Side-chain replacements in a minibinder against a Pseudomonas phosphoribosyltransferase-like protein

The target was a phosphoribosyltransferase-like protein from Pseudomonas, or possibly one domain of it. Its site centred on a β-strand, with a helix on one side and further strands and loops on the other. The binder had 68 residues. All structures here were computed, and each outcome reflects a prediction about the interface rather than a measured affinity.

Target sequence: GQNNIILVDDFIGSGQTVLGRIKTIKAQFDGSNITDYTIRVKALSSTQAGLDNLIASGVHVTAQKIIKKGIDDFYDAPTAAEHRARMLAIESLLSPRYISGGEEREMPSLGYNGAQAVYCRENANTPNSVFPVFWWPFKADGAERKVVLVRAMGDA

Starting binder: MKFFKLSKKESKDFVFVIKLKKENIEELSDKEFFKKFFKLKKEGKFKYKTLKDYLGNGGIFIISLFNR

This is the structural model for those sequences.
């Protein structure tokens, strides 16, 4: 019988984690000389860019909800530009980089790859596609700040 | 019924696997699929497995990326 794999995820940001898992699964099947398998992805939510990236990569993927860009998808171009400028001004109050465990991480302006995501799920890690104002833990002077959403900064 | 695991490090990052018979899943809408998925998750049906002994036996394998 055919092996049918369904990958299930809560939020697809860029799609790279999903692609990495697919690569690992294929390597195990191909390494065992098993070619009769399928891989599908079902997600609760996805950015449009992440969905498009997976589709362009040949992945069979569906998402229950598309997470729109919190600024660009809700305002006309002049208003969106003004709101982005306000968000960038807020981001200038945050540290531009964070070092933990010897690894330097750059604050992802407007969310990773500019995703502008507003997303959370109870008891879930916050994706880096979310506006960093909600989860980035340090101010420009290095002081810790209280955040609305929690992301495990040491797990990456 | 068999379960398998991708790797030890990835298991801390959420990898839960369950093998299901095709007739239990194939005709579900995505909405119905997620309802069943969350029911199975709540019931503790997702377990770690080694993959190598079960390749080629057929069926549906759910791999969850939740909680990463």
């Amino acid at each position: 019988g055919q092996n049918n794999i369904i990958l299930v995820d809560d939020f697809i940001g860029s799609g790279q984690t999903v692609l990495g898992r697919i690569k690992t699964i294929k390597a195990q099947f191909d390494g065992s000389n098993i070619t009769d398998y399928t891989i599908r992805v079902k997600a609760l939510s996805s950015t449009q860019a992440g969905l498009d990236n997976l589709i362009a990569s040949g992945v069979h993927v569906t998402a229950q909800k598309i997470i729109k860009k919190g600024i660009d998808d809700f305002y006309d171009a002049p208003t969106a530009a003004e709101h982005r400028a306000r968000m960038l001004a807020i981001e200038s109050l945050l540290s531009p980089r964070y070092i933990s465990g010897g690894e330097e991480r750059e604050m992802p302006s407007l969310g990773y790859n500019g995703a502008q995501a507003v997303y959370c799920r109870e008891n879930a890690n916050t994706p880096n596609s979310v506006f960093p104002v909600f989860w980035w833990p340090f101010k420009a002077d290095g002081a810790e700040r209280k955040v609305v959403l929690v992301r495990a900064m040491g797990d990456a | 019924m068999k379960f398998f695991k991708l790797s030890k490090k990835e298991s801390k990052d959420f990898v839960f696997v369950i093998k299901l018979k095709k007739e239990n899943i194939e005709e579900l809408s995505d909405k119905e699929f997620f309802k069943k998925f969350f029911k199975l998750k709540k019931e503790g049906k997702f377990k770690y497995k080694t993959l190598k002994d079960y390749l080629g036996n057929g069926g549906i394998f759910i791999i969850s990326l939740f909680n990463r």

In the starting model, the binder's third strand and adjoining loops made backbone hydrogen bonds from G59, F61, I63 and L65 to the target between Q2 and V8. On one side, binder helix residues F33, F34, F37 and F38 covered target I6, V8 and L44, while binder D30 paired with target K42. On the other, binder L51 and L55 lay against the target helix around Q28 and F29.

The first step, F38->M + I60->L, left computed binding about level. In the binder helix, M38 gave up the phenylalanine's contact with target L44, while L60 in the strand kept target I6 and added N4. The loss and gain may have offset each other, or both may have been minor. The starting design remained the running best.

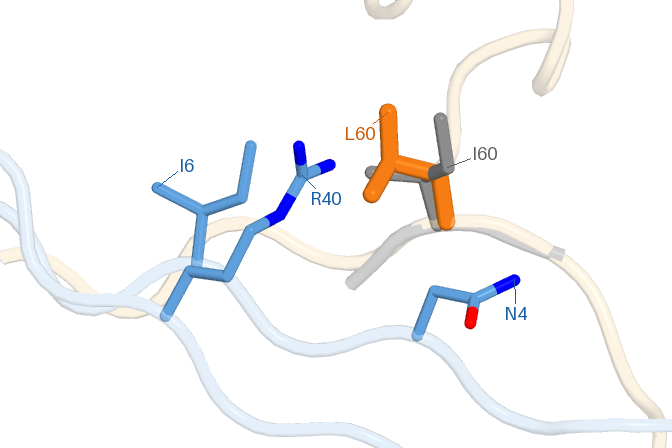
Binder I60->L beside target N4, I6 and R40, with the old side chain gray, the new one orange and target residues blue. The close-ups each come from a single predicted structure, whose polar contacts are dashed; only those that persist from model to model count as bonds in the text.

With F33->W + G58->Q, computed binding went down. W33 touched the same target residues as the phenylalanine, I6, V8 and K42. In the loop, Q58 lay against target Q2 but lost the glycine's backbone hydrogen bond to N3, and the pose shifted. Either the larger ring or the loss of glycine's flexibility could have been responsible, and neither was kept.

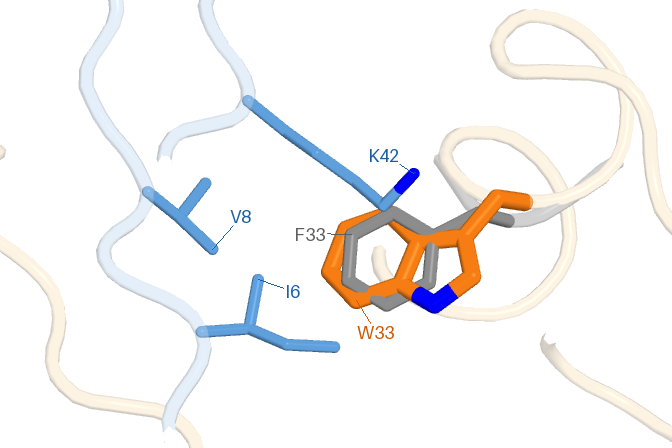
Binder F33->W with target I6, V8 and K42.

D30->H + L65->M was predicted to be harmful. H30 kept the hydrogen bond to target T62 and touched A63 and Q64, but lost the salt bridge to K42. M65 reached beyond the leucine's partners to target L7, T17 and V18. The binder shifted, and its F34 left target Q64. The added packing apparently did not make up for these losses, and the pair was dropped.

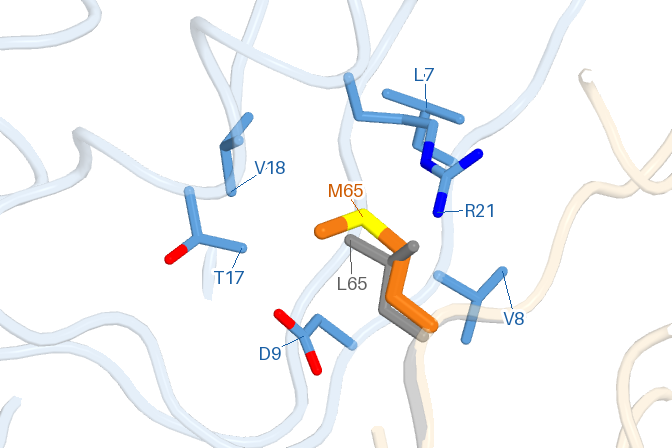
Binder L65->M among target L7, V8, D9, T17, V18 and R21.

Computed binding fell sharply with D30->E + L65->F. The variant could not be placed reliably, so its contacts were unknown. Glutamate preserved the charge facing target K42 but lengthened the side chain, while phenylalanine put a rigid ring where leucine had fitted against target D9 and R21. Either might have disturbed the fit, and the starting design stayed.

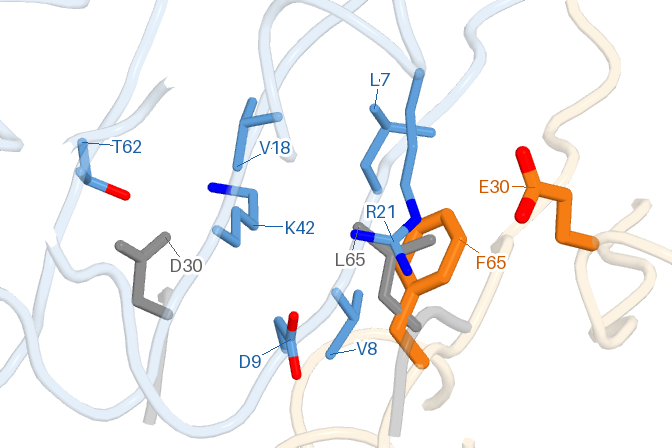
Binder L65->F + D30->E with target L7, V8, D9, V18, R21, K42 and T62.

D13->Q + D30->Q + R68->L was also predicted to be very harmful and gave no trustworthy pose. Binder D13 had only grazed target R21, and R68 had rested on target T17. Removing the charge that paired with target K42 was a plausible cause, though three charges vanished together. None of the replacements was retained.

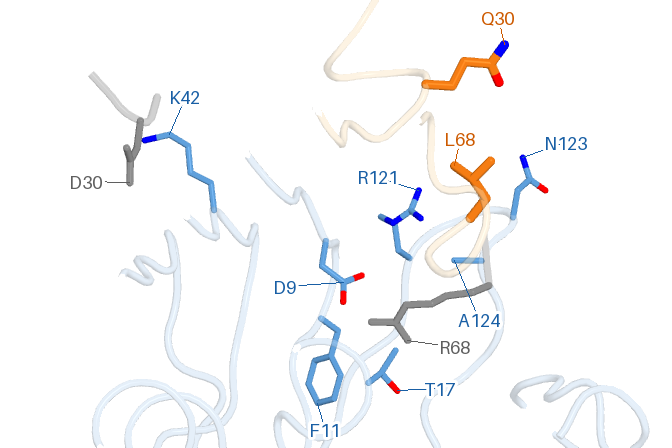
Binder D30->Q + R68->L, laid onto the earlier pose, near target D9, T17, K42 and R121.

After D30->S + F61->E, computed binding dropped steeply, again with the binder's placement uncertain. Serine could not supply the salt bridge to target K42, and glutamate put a charge on the strand where a ring had covered target N3 and I5. Both were chemically unpromising, and both were discarded.

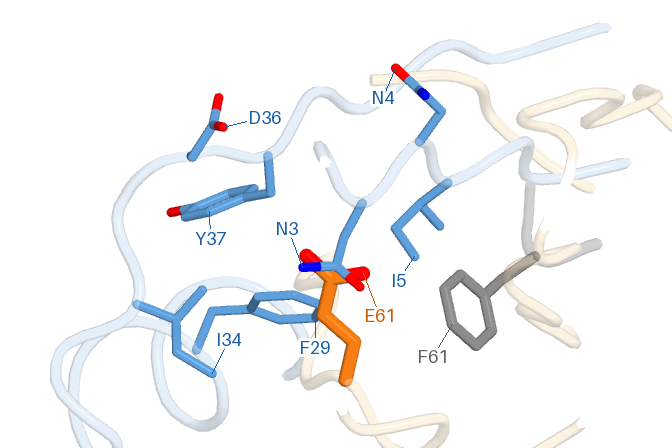
Binder F61->E, laid onto the earlier pose, near target N3, N4, I5 and F29.

F34->I + L65->Y lowered computed binding. Binder F34 had spanned target V8, K42, A43, L44 and Q64, whereas the shorter, branched isoleucine reached only L44 and Q64. Y65 kept the backbone bond to target V8 and the contact with R21 but lost D9. Thinner packing at both positions probably explained the decline, and the running best was unchanged.

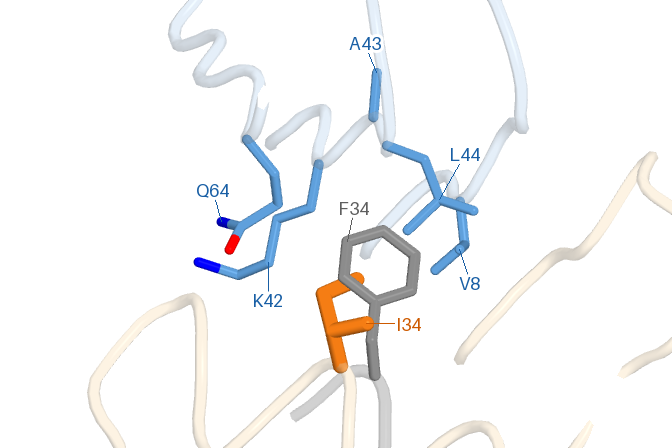
Binder F34->I against target V8, K42, A43, L44 and Q64.

L51->W + I60->V + F66->M raised computed binding. In the binder loop, W51 exchanged the leucine's contact with target Q28 for I5 and F29, a hydrophobic setting suited to an indole. V60 still touched target I6. M66 kept target D9, D10 and L44 but gave up V8 and R121. The gain could not be assigned to one replacement, and all three entered the running best.

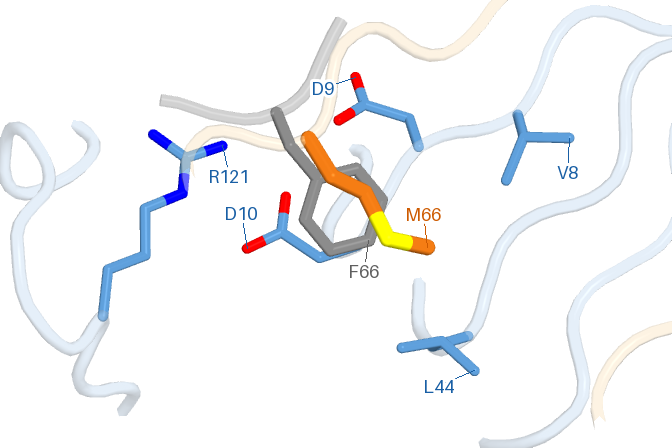
Binder F66->M with target V8, D9, D10, L44 and R121.

Computed binding went up with F3->L + F14->Y. Neither binder position, one near the N-terminus and the other in the first strand, touched the target consistently before or after. The contacts did not explain this result, although an effect on the binder's own fold was possible. Both were carried forward.

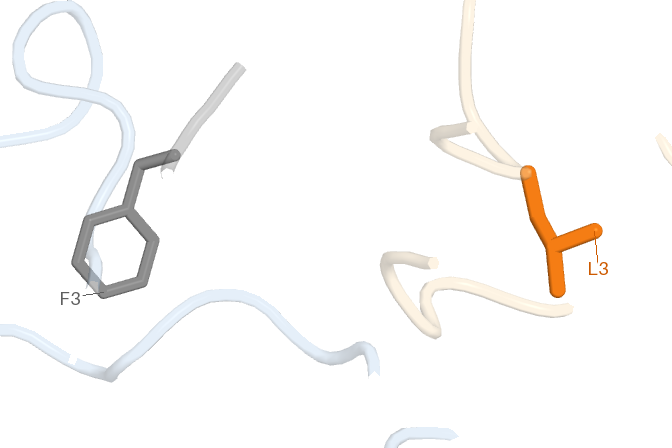
Binder F3->L, with the old binder laid onto the new pose and no target residue close enough to draw.

D30->E + F33->L + I63->V was predicted to be strongly harmful. E30 kept both the salt bridge to target K42 and the hydrogen bond to T62, and V63 kept the isoleucine's partners, target I5 and L7, along with its backbone bonds. L33 lost target V8, which binder I62 now touched. Such modest differences did not account for so large a fall. The running best stood.

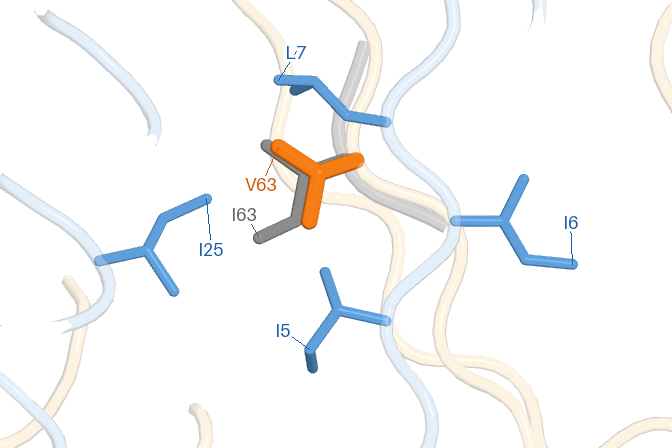
Binder I63->V with target I5, I6, L7 and I25.

F34->K + W51->Y sent computed binding far down and left the pose unresolved. Lysine replaced the binder's broadly packed ring with a positive charge close to target K42, a likely mismatch. Tyrosine offered a smaller ring than W51, which in the running best now lay on target I25, Q28 and F29. The two effects were inseparable, and the pair was set aside.

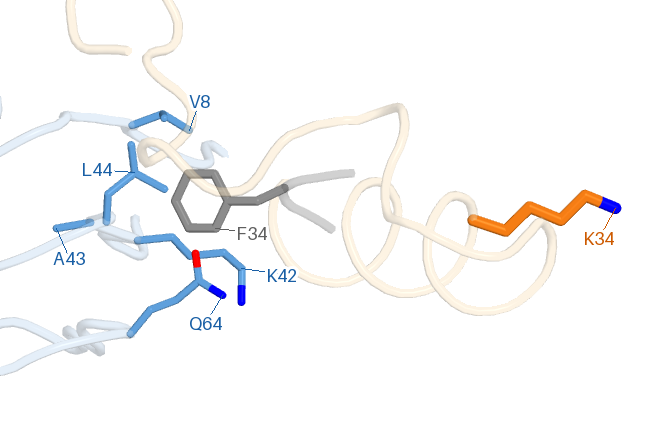
Binder F34->K, laid onto the earlier pose, beside target V8, K42, A43, L44 and Q64.

D13->Y + W51->L was predicted to be helpful. Binder D13, by now just brushing target Q28, became a tyrosine that packed on T24 and Q28 of the target helix. The restored L51 held target I25 and Q28 but released F29. The new aromatic contact may have supplied the gain, though it was not tested alone, and tryptophan was evidently dispensable in this setting. This became the running best.

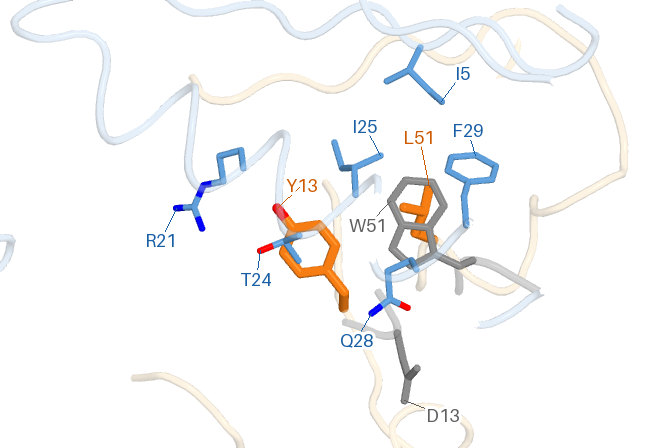
Binder W51->L + D13->Y near target I5, R21, T24, I25, Q28 and F29.

V15->F + S64->N made little difference to computed binding. In the binder's first strand, F15 reached target R21, T24 and I25, where valine had made no lasting contact, but binder L65 lost R21. N64, like the serine, only skimmed target V8. The ring may have been trading one contact for another, and the pair was not adopted.

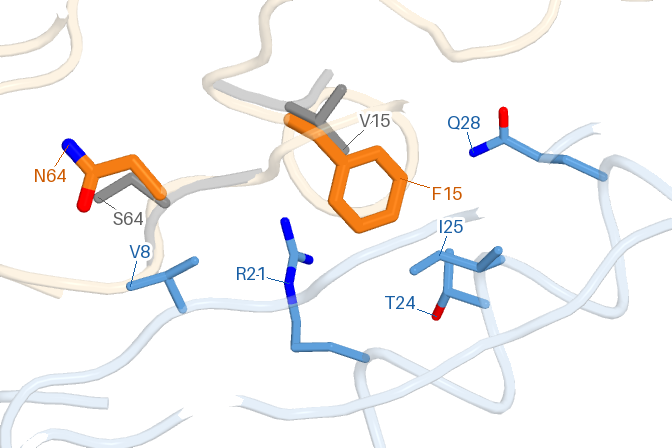
Binder V15->F + S64->N with target V8, R21, T24, I25 and Q28.

V15->F + F61->L was predicted to be harmless, with no real gain. F15 made the same contacts on the target helix. L61 preserved the backbone bonds to target N4 and I6 and the packing on I5, but lost N3, while binder I63 lost target I5. A smaller hydrophobic residue thus seemed acceptable at 61, at least alongside F15. The running best stayed as it was.

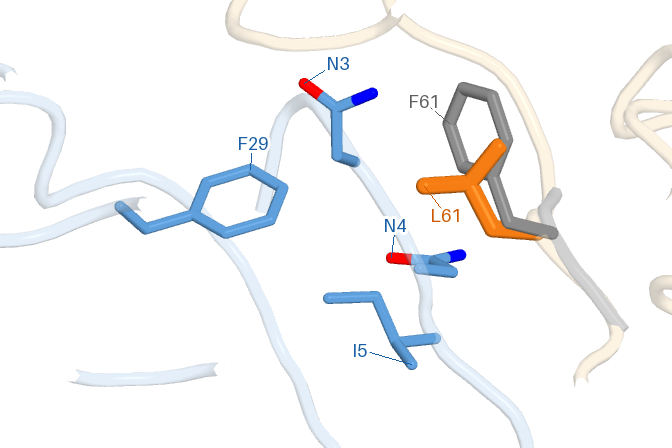
Binder F61->L beside target N3, N4, I5 and F29.

A large drop in computed binding followed F37->L + L51->I + R68->V. L37 still touched target V8, but I51 lost target I25. V68 made no stable contact, whereas the arginine had sat near the like charge of target R21. Elsewhere, despite some new contacts, binder Y13, F38 and L55 lost target Q28, L44 and I34, respectively. This suggested loosening on both sides of the paired strands, and the variant was dropped.

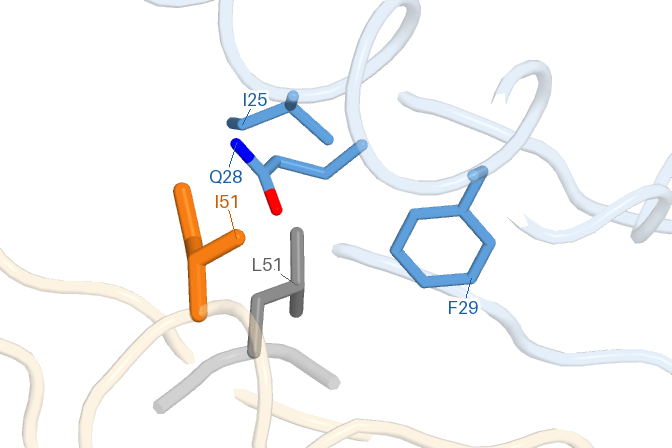
Binder L51->I facing target I25, Q28 and F29.

F33->H + F34->I was predicted to do considerable harm, and no dependable pose emerged. The two binder rings had jointly covered target I6, V8, K42 and L44. A more polar ring next to a shorter side chain probably covered this patch poorly, consistent with the earlier decline involving F34->I. Both phenylalanines stayed.

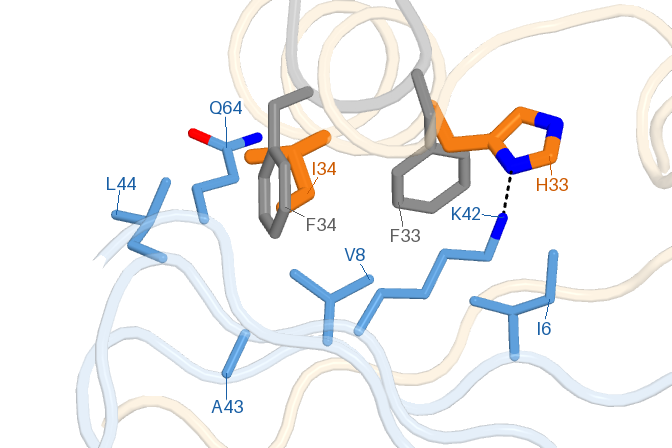
Binder F34->I + F33->H with target I6, V8, K42, A43, L44 and Q64.

Computed binding held roughly steady with V15->F + F16->D + F33->I. F15 again lay on the target helix, and binder position 16 stayed off the interface. I33 kept target I6 and K42 but lost V8. Binder I25 gained target N4, I6 and R40, while binder G58 and F61 lost target N3 and L65 lost its packing on V8. Since isoleucine was tolerated here, losing the ring at 33 seemed unlikely to explain the earlier large falls by itself. Nothing was carried forward.

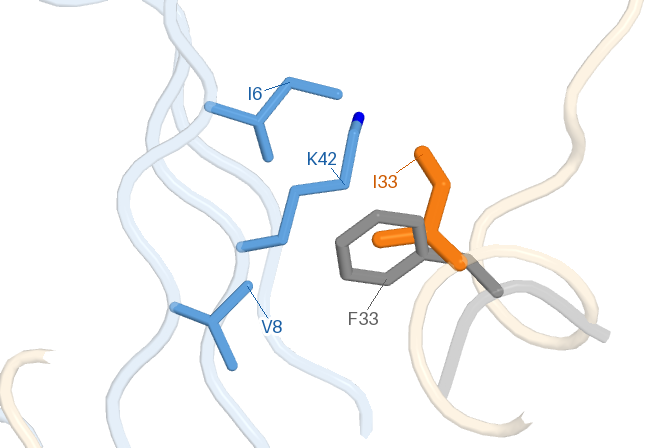
Binder F33->I with target I6, V8 and K42.

L65->F + R68->Q reduced computed binding greatly. F65 kept the backbone bond to target V8 and the contact with R21, and gained L7, but stopped packing on V8 and D9. Q68 only grazed target N123, and binder Y13 lost target Q28. Removing an apparent repulsion from target R21 did not rescue the variant, perhaps because the ring at 65 fitted poorly. The pair was rejected.

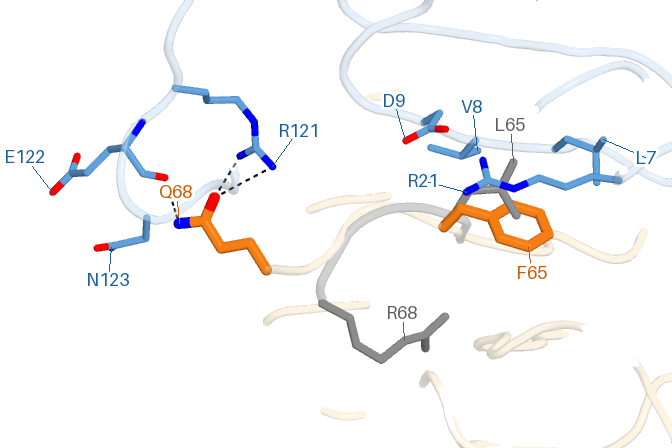
Binder L65->F + R68->Q near target L7, V8, D9, R21, R121 and N123.

The overall best was the design reached with D13->Y + W51->L. Relative to the start it carried F3->L + D13->Y + F14->Y + I60->V + F66->M. Its computed binding was far higher, and its interface was modelled with confidence.

Final binder: MKLFKLSKKESKYYVFVIKLKKENIEELSDKEFFKKFFKLKKEGKFKYKTLKDYLGNGGVFIISLMNR

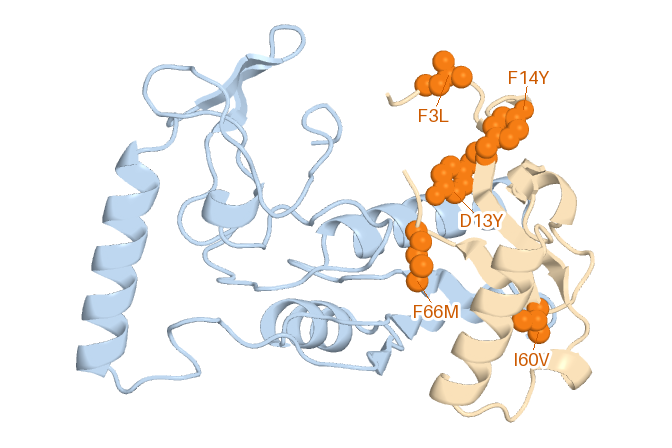
The final complex, with the target pale blue, the binder pale orange and side chains that differ from the start as orange spheres.

For this target, the predictions favored a binder that paired its backbone with target Q2 to V8 and covered both faces of that strand with hydrophobic side chains. At binder 60, valine, leucine and isoleucine all reached target I6. Phenylalanine or leucine served at 61 over target I5, and isoleucine was the supported choice at 63. In the binder helix, the predictions favored aspartate at 30 for target K42 and T62, and phenylalanine at 34 across V8 and L44, flanked by F33, F37 and F38, with some latitude at 33 and 38. Against the target helix they favored binder Y13, L51 and L55, while the extra packing from F15 brought no net gain. Binder L65 and M66 covered the end of the target strand around D9.

The predictions argued against replacing binder D30, even with glutamate, against lysine or isoleucine at 34, glutamate at 61, and methionine or an aromatic ring at 65. Every variant lacking binder R68 also fared much worse, despite its proximity to target R21. All of these replacements came with others, so each warning rested on combinations rather than on an isolated effect.